The target is a MazG-like nucleotide pyrophosphohydrolase family protein from Bacillaceae.

Target sequence: MSDKNIVTETQESFYIYIERVARGAMNIAEKIREEQVGEAMNMIADFSEGVMWISQVIELMKNQNYKIDIDPTKLNEFLSEINEGLEREDYVIVADLFEYEIHPFFKQSQGERFIFEG

Starting nanobody, numbered sequentially: DVQLVESGGGLVQPGGSLRLSCAASGFTFSPLYMSWFRQAPGKEREFIGAINQLSGRTYYADSEKGRFTISRDNSKNTLYLQMNSLRPEDTAVYYCAASYGLGTTKAEEVDYWGQGTLVTVSS

Predicted complex (target, then binder):
């Protein structure tokens, strides 16, 4: 019962999401390259919200004396680069960003776990 | 743990309408997709559409856009599939599903499945 508190459940969801978002990055790149731009834009919006959730969880867990070796400033850099590409309508660059920068970042992050440091 | 239970299946005449429900439990605040799939006799499970729990954005298979509508009641944690203008080829077992993956349309990428509810469209 106590092991299923909100902290533990949130950490478990976080690990699953990190693994799945790597696949999501590839799916977004594929949608863009298949010229399904409208659907890709919705998925990019969902990705942005997922990134904000990741950052919130890292901060929330830090307040509970847990640390994880995932750099949230890198995530903000990705969002900025996506926005720049979309503003210029440079969908090739946006697809490449998801495949060659965002996907590997999340693949690297999949092994990371919250470590209690209190 | 996540549990999904479908209901609302049954026998319906061609041209009719049916609303399926999926009661979901065990979810935490997270970027989870809830989705509907179906499996007709002798066929593989086919994606119908999904809704993102956080944003409420919906995604539909190209072939199903227009007749089927996915919605969610956040207060009851219930997913709905409204099916209109039903045809005999819509006869299938309909599955509720949940996934953490962005844009998941493949059955092998689903994290959680319901047991399914049978819809029969009689000619």
């Amino acid at each position: 019962m106590s092991d299923k508190n909100i902290v533990t459940e949130t950490q478990e969801s976080f690990y699953i999401y990190i693994e799945r978002v790597a696949r999501g990055a590839m799916n977004i790149a594929e949608k863009i390259r298949e010229e399904q731009v409208g659907e890709a834009m919705n998925m990019i919006a969902d990705f942005s919200e997922g990134v904000m959730w990741i950052s919130q969880v890292i901060e929330l867990m830090k307040n509970q004396n847990y640390k994880i070796d995932i750099d949230p400033t890198k995530l903000n850099e990705f969002l900025s680069e996506i926005n720049e590409g979309l503003e210029r309508e440079d969908y090739v660059i946006v697809a490449d960003l998801f495949e060659y920068e965002i996907h590997p970042f999340f693949k690297q992050s999949q092994g990371e776990r919250f470590i209690f440091e209190g | 743990d996540v549990q999904l239970v479908e209901s609302g299946g049954g026998l319906v005449q061609p041209g009719g309408s049916l609303r399926l429900s999926c009661a979901a439990s065990g979810f935490t605040f997270s970027p989870l997709y809830m989705s509907w799939f179906r499996q007709a006799p002798g066929k593989e499970r086919e994606f119908i559409g999904a809704i993102n729990q956080l944003s409420g954005r919906t995604y539909y298979a190209d072939s199903e856009k227009g007749r089927f509508t996915i919605s969610r009641d956040n207060s009851k944690n219930t997913l709905y599939l409204q099916m209109n203008s039903l045809r005999p080829e819509d006869t299938a077992v309909y599955y509720c599903a949940a996934s953490y993956g962005l844009g998941t349309t493949k059955a092998e990428e689903v994290d959680y499945w319901g047991q399914g509810t049978l819809v029969t469209v009689s000619s």

All structures and binding changes here are computed rather than measured, reflecting how a structure prediction model rates each variant's interface.

Q: Is the effect of G103D and T104V, both in CDR3, on affinity positive, negative, or null?

A: Positive, by prediction, so this design becomes the baseline on which we build. Asp103 only grazes target Met43, as the glycine did, and Val104 gives up threonine's faint touch on target Arg23. These contacts do not explain the gain.

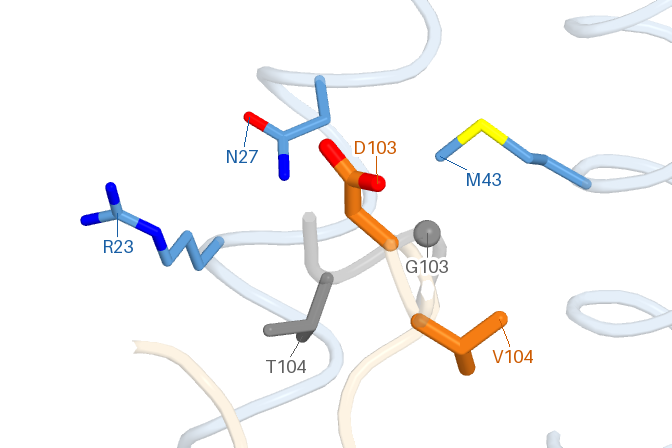
G103D and T104V near target Arg23, Asn27 and Met43, with old side chains gray, new ones orange and target residues blue. In every panel, a dashed line is a polar contact in that particular model; a bond that most other predictions lack is treated as absent in the text.

Q: What is the impact of T58R in CDR2 and T105Y in CDR3 on binding strength?

A: Predicted binding strength increases, and both substitutions join the baseline. Binder position 58 has no stable contact before or after. Tyr105, however, rests against target Glu39, where threonine had no partner. The larger ring plausibly extends the interface, though neither substitution is tested alone.

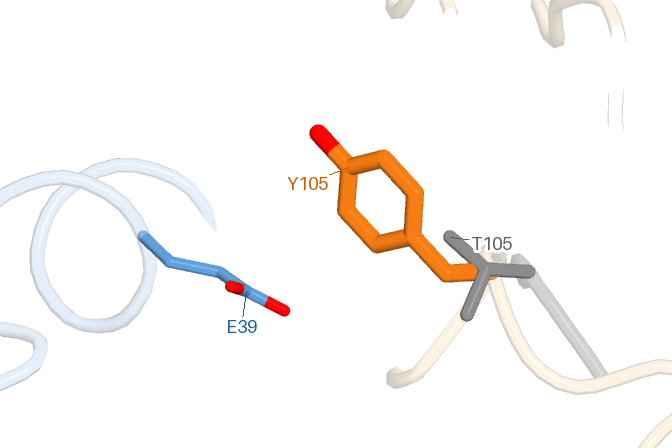
T105Y beside target Glu39.

Q: If a variant with G101Y and D103I in CDR3 were built, would it beat the baseline at binding?

A: Probably not; it is expected to fall far short. In the baseline, binder Gly101 skims target Arg20, and binder Asp103 lies near the like-charged target Glu39. The variant cannot be placed reliably, so we can only suspect that a ring at 101 lacks room.

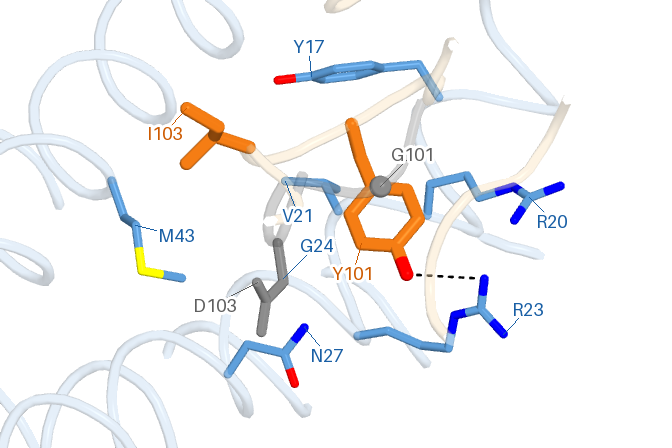
G101Y and D103I amid target Tyr17, Arg20, Asn27 and Met43.

Q: Can you tell me whether P31L in CDR1 and R57Q in CDR2 damage the interface?

A: Yes, predicted binding suffers badly. Binder Pro31 normally sits against target Tyr17, Gly50 and Trp53, while binder Arg57 forms a salt bridge with target Asp46. Glutamine lacks that charge and leucine loosens the backbone, but no dependable complex emerges to show what matters.

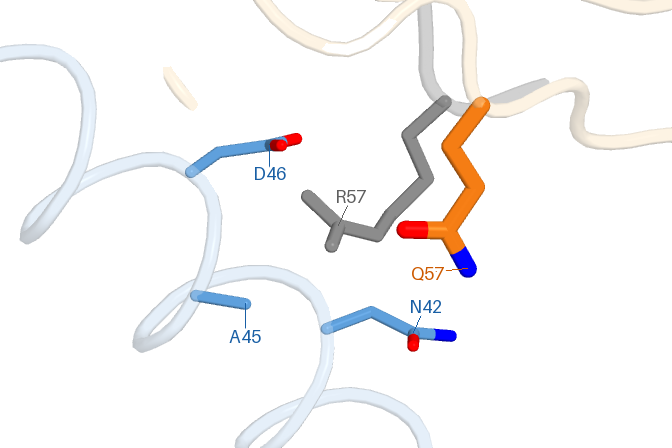
R57Q, overlaid on the baseline pose, near target Asn42, Ala45 and Asp46.

Q: Do Y59R in CDR2 and D103K in CDR3 have a positive, negative, or null effect on affinity?

A: Strongly negative, as modelled. Arg59 makes salt bridges with target Glu39 and Asp46, replacing tyrosine's hydrogen bonds to Asp46 and the target's Asn42 backbone. Lys103 removes a like-charge pairing and leans on target Asn27. Yet binder Leu102 loses target Phe47, suggesting that matching charges cannot repay the lost fit.

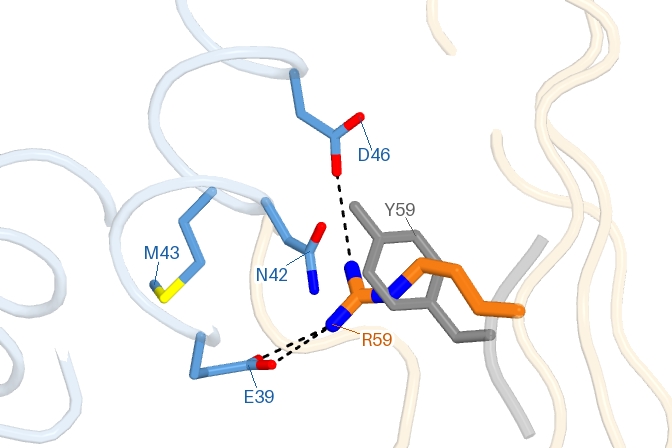
Y59R among target Glu39, Asn42, Met43 and Asp46.

Q: How do F29W in CDR1 and D103Q in CDR3 affect binding strength?

A: Computed binding strength decreases sharply. The nanobody settles in a different orientation: Trp29 meets target Gln56, whereas phenylalanine held target Trp53, and Gln103 hydrogen-bonds to target Asp3. With the whole binder moved, neither substitution can be singled out.

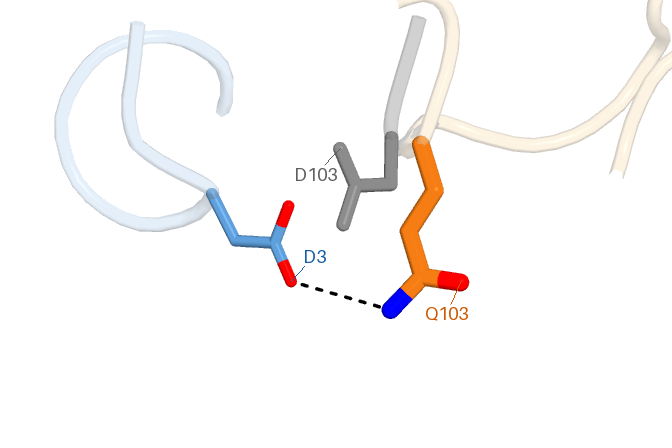
D103Q near target Asp3, with the old binder overlaid on the variant's pose.

Q: Would a design carrying P31Y and R57N outbind the baseline?

A: Probably not; the prediction puts it far behind. No trustworthy arrangement is found. Tyrosine may crowd proline's place beside target Tyr17 and Trp53, and short, neutral asparagine cannot reproduce arginine's salt bridge to target Asp46.

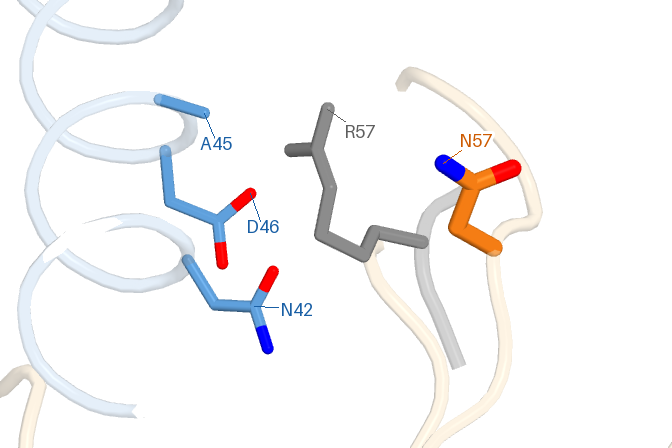
R57N, overlaid on the baseline pose, beside target Asn42, Ala45 and Asp46.

Q: Would you say that R57Y with D103T harms the interface?

A: Yes, binding is expected to suffer greatly. Threonine removes the negative charge near target Glu39, but tyrosine removes the positive charge facing target Asp46. That may be a poor trade, although the complex is too uncertain to reveal new contacts.

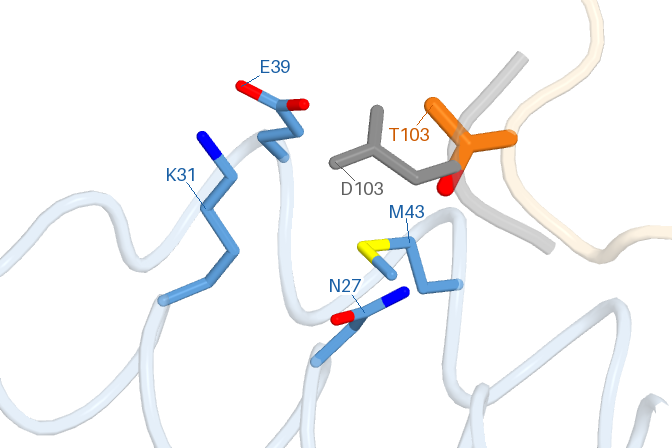
D103T near target Asn27, Lys31, Glu39 and Met43.

Q: Take Y33R, S55T and S99T, one in each CDR: is their effect on affinity positive, negative, or null?

A: Positive, in the model, and all three enter the baseline. Arg33 turns tyrosine's hydrogen bond with target Asp46 into a salt bridge. Thr55 bonds to target Glu49 instead of Asp46, and binder Asn52 and Arg57 now engage Glu49 too. Binder position 99 still has no lasting contact. Fuller pairing of both acids probably explains the improvement.

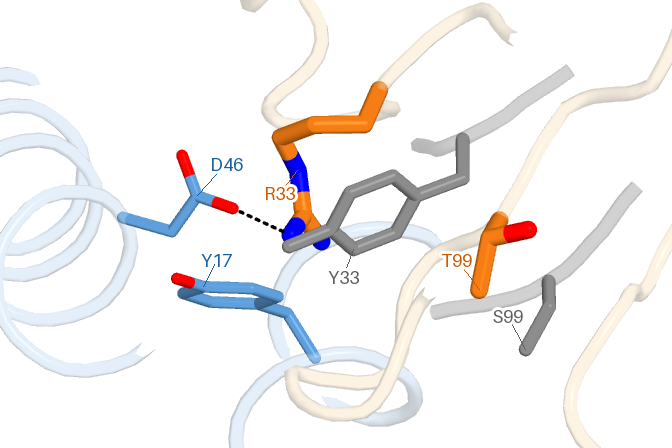
Y33R and S99T with target Tyr17 and Asp46.

Q: What do R57I, Y59W and Y105F do to binding strength?

A: Predicted binding strength decreases steeply. Ile57 loses the salt bridges to target Asp46 and Glu49. Trp59 and Phe105 both lie against target Met43, but forfeit the tyrosines' hydrogen bonds to target Asp46 and Asn42, respectively. Hydrophobic bulk seems a poor replacement on this polar patch.

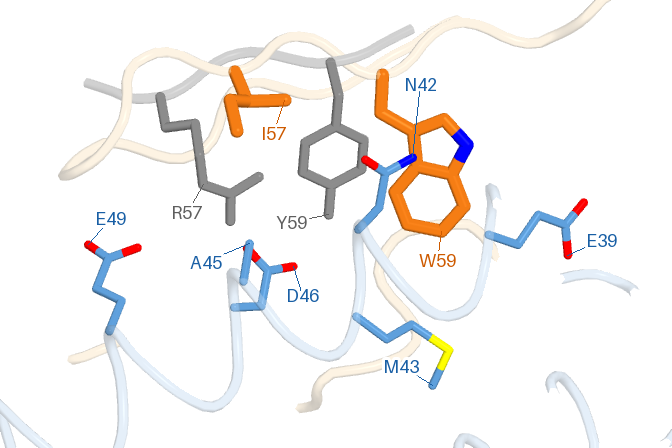
Y59W and R57I facing target Asn42, Met43, Asp46 and Glu49.

Q: Suppose we built N52V in CDR2 with D111I in CDR3; would it beat the baseline?

A: Probably not; modelled binding is much weaker. Val52 cannot make asparagine's hydrogen bonds to target Asp46 and Glu49. Ile111 still touches target Arg20, but without aspartate's salt bridge. Binder Glu109 picks up that arginine, apparently without making up the difference.

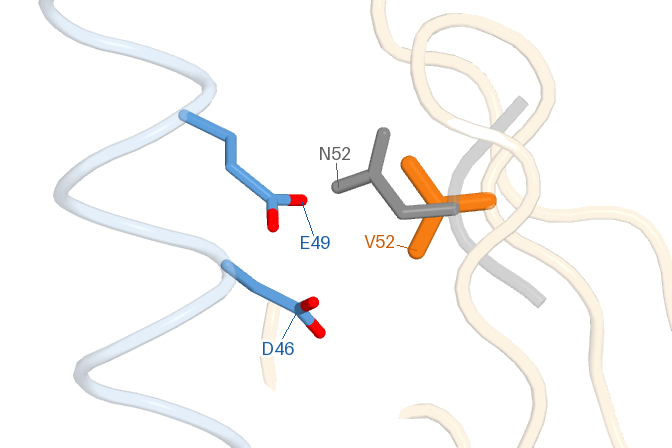
N52V beside target Asp46 and Glu49.

Q: Do Y59N, D103E and Y105D damage the interface?

A: Yes, computed binding suffers heavily. Glu103 keeps the salt bridge that aspartate makes with target Lys31 in the current baseline, and adds a hydrogen bond to target Asn27. However, Asn59 loses target Asp46, and Asp105 puts a negative charge where a ring met target Glu39. Those two changes look the likelier causes.

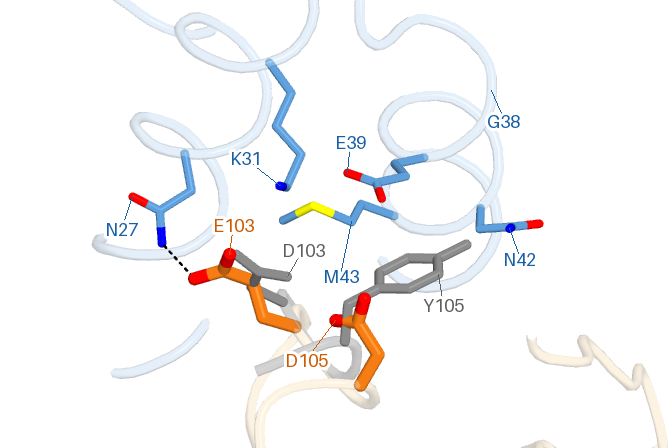
D103E and Y105D near target Asn27, Lys31, Glu39 and Met43.

Q: Is the effect of F29Q in CDR1 and L54V in CDR2 positive, negative, or null?

A: Markedly negative for predicted affinity. Binder Phe29 lies against target Trp53 and Leu60, whereas Gln29 offers only a backbone hydrogen bond to Trp53. Val54 leaves that tryptophan for target Glu49. Stripping nonpolar cover from the ring is probably costly.

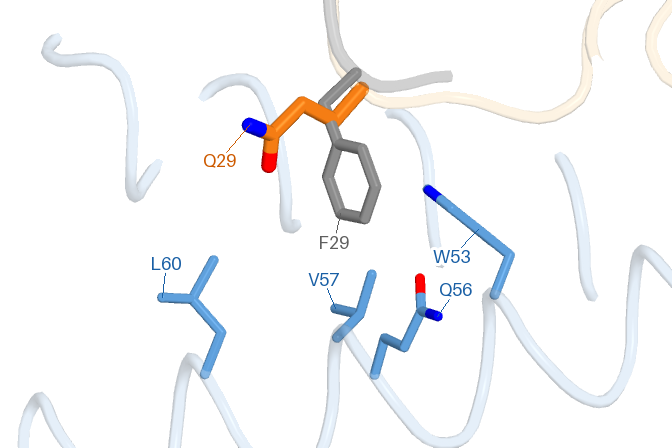
F29Q among target Trp53, Gln56, Val57 and Leu60.

Q: Can you identify the impact of R33H and Y59T on binding strength?

A: Modelled binding strength decreases greatly. His33 retains a hydrogen bond to target Asp46 but no salt bridge, and the shorter Thr59 reaches only target Asn42. Binder Tyr100 also slips off target Tyr17 and Arg20, so the disturbance appears to spread into CDR3.

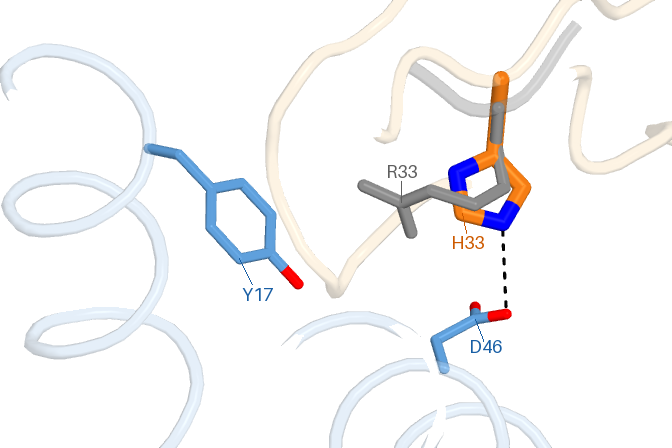
R33H with target Tyr17 and Asp46.

Q: Would a variant with P31I in CDR1 and L102F in CDR3 surpass the baseline?

A: Probably not; it is predicted to bind far more weakly. Ile31 keeps proline's partners, while Phe102 keeps leucine's and adds target Ile28 and Met43. These local contacts do not explain the drop. Elsewhere, binder Asp103 loses its bridge to target Lys31, perhaps because added bulk shifts the loop.

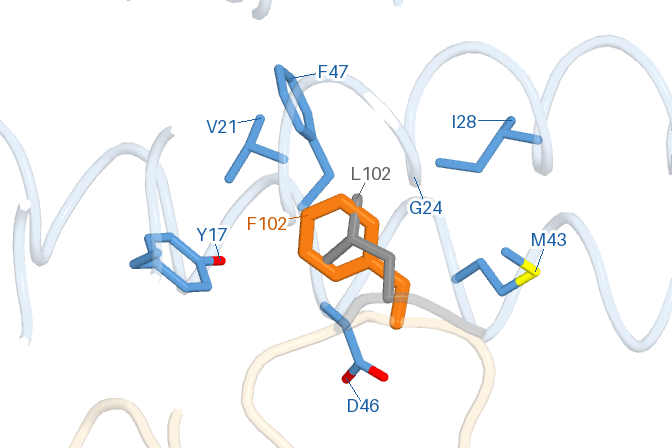
L102F amid target Val21, Gly24, Ile28, Met43 and Phe47.

Q: Can you tell whether P31I with R57L hurts the interface?

A: Yes, binding is expected to suffer severely. Ile31 again touches target Tyr17 and Trp53, but Leu57 abandons target Asp46 and Glu49, and binder Thr55 loses Glu49 as well. Binder Arg33 gains a bridge to Glu49, seemingly too little compensation. Losing proline's rigidity may also contribute.

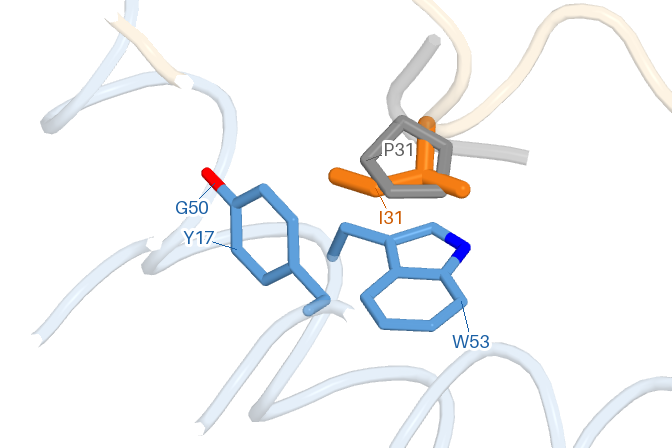
P31I beside target Tyr17, Gly50 and Trp53.

The best design carries Y33R, S55T, T58R, S99T, G103D, T104V and T105Y. Its interface is confidently modelled, and it is predicted to bind far better than the starting nanobody.

Final sequence: DVQLVESGGGLVQPGGSLRLSCAASGFTFSPLRMSWFRQAPGKEREFIGAINQLTGRRYYADSEKGRFTISRDNSKNTLYLQMNSLRPEDTAVYYCAATYGLDVYKAEEVDYWGQGTLVTVSS

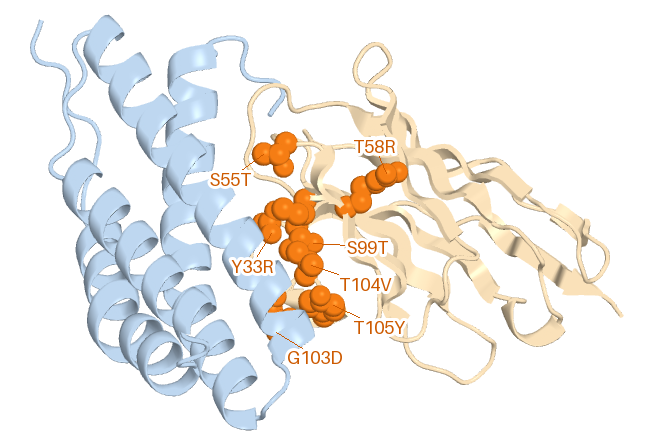
The final complex, with the target pale blue, the binder pale orange and substituted side chains as orange spheres.

So what does this target want? The predictions favor positive charges and hydrogen-bond donors around target Asp46 and Glu49, supplied by binder Arg33, Asn52, Thr55, Arg57 and Tyr59. They also favor nonpolar cover for target Trp53 from binder Phe29, Pro31 and Leu54.

In the binder's CDR3, aromatic Tyr100 lies along the target helix from Ser13 to Arg20, Leu102 fits against target Val21 and Phe47, and Tyr105 meets target Glu39 and Asn42. The binder's acids Asp103, Glu109 and Asp111 pair with target Lys31, Arg23 and Arg20, respectively.

The predictions discourage neutralizing binder Arg57, replacing its Pro31 or Tyr59, enlarging its positions 101 or 102, and placing an acid at 105. Because every design changes several residues, these lessons rest on combinations rather than isolated substitutions.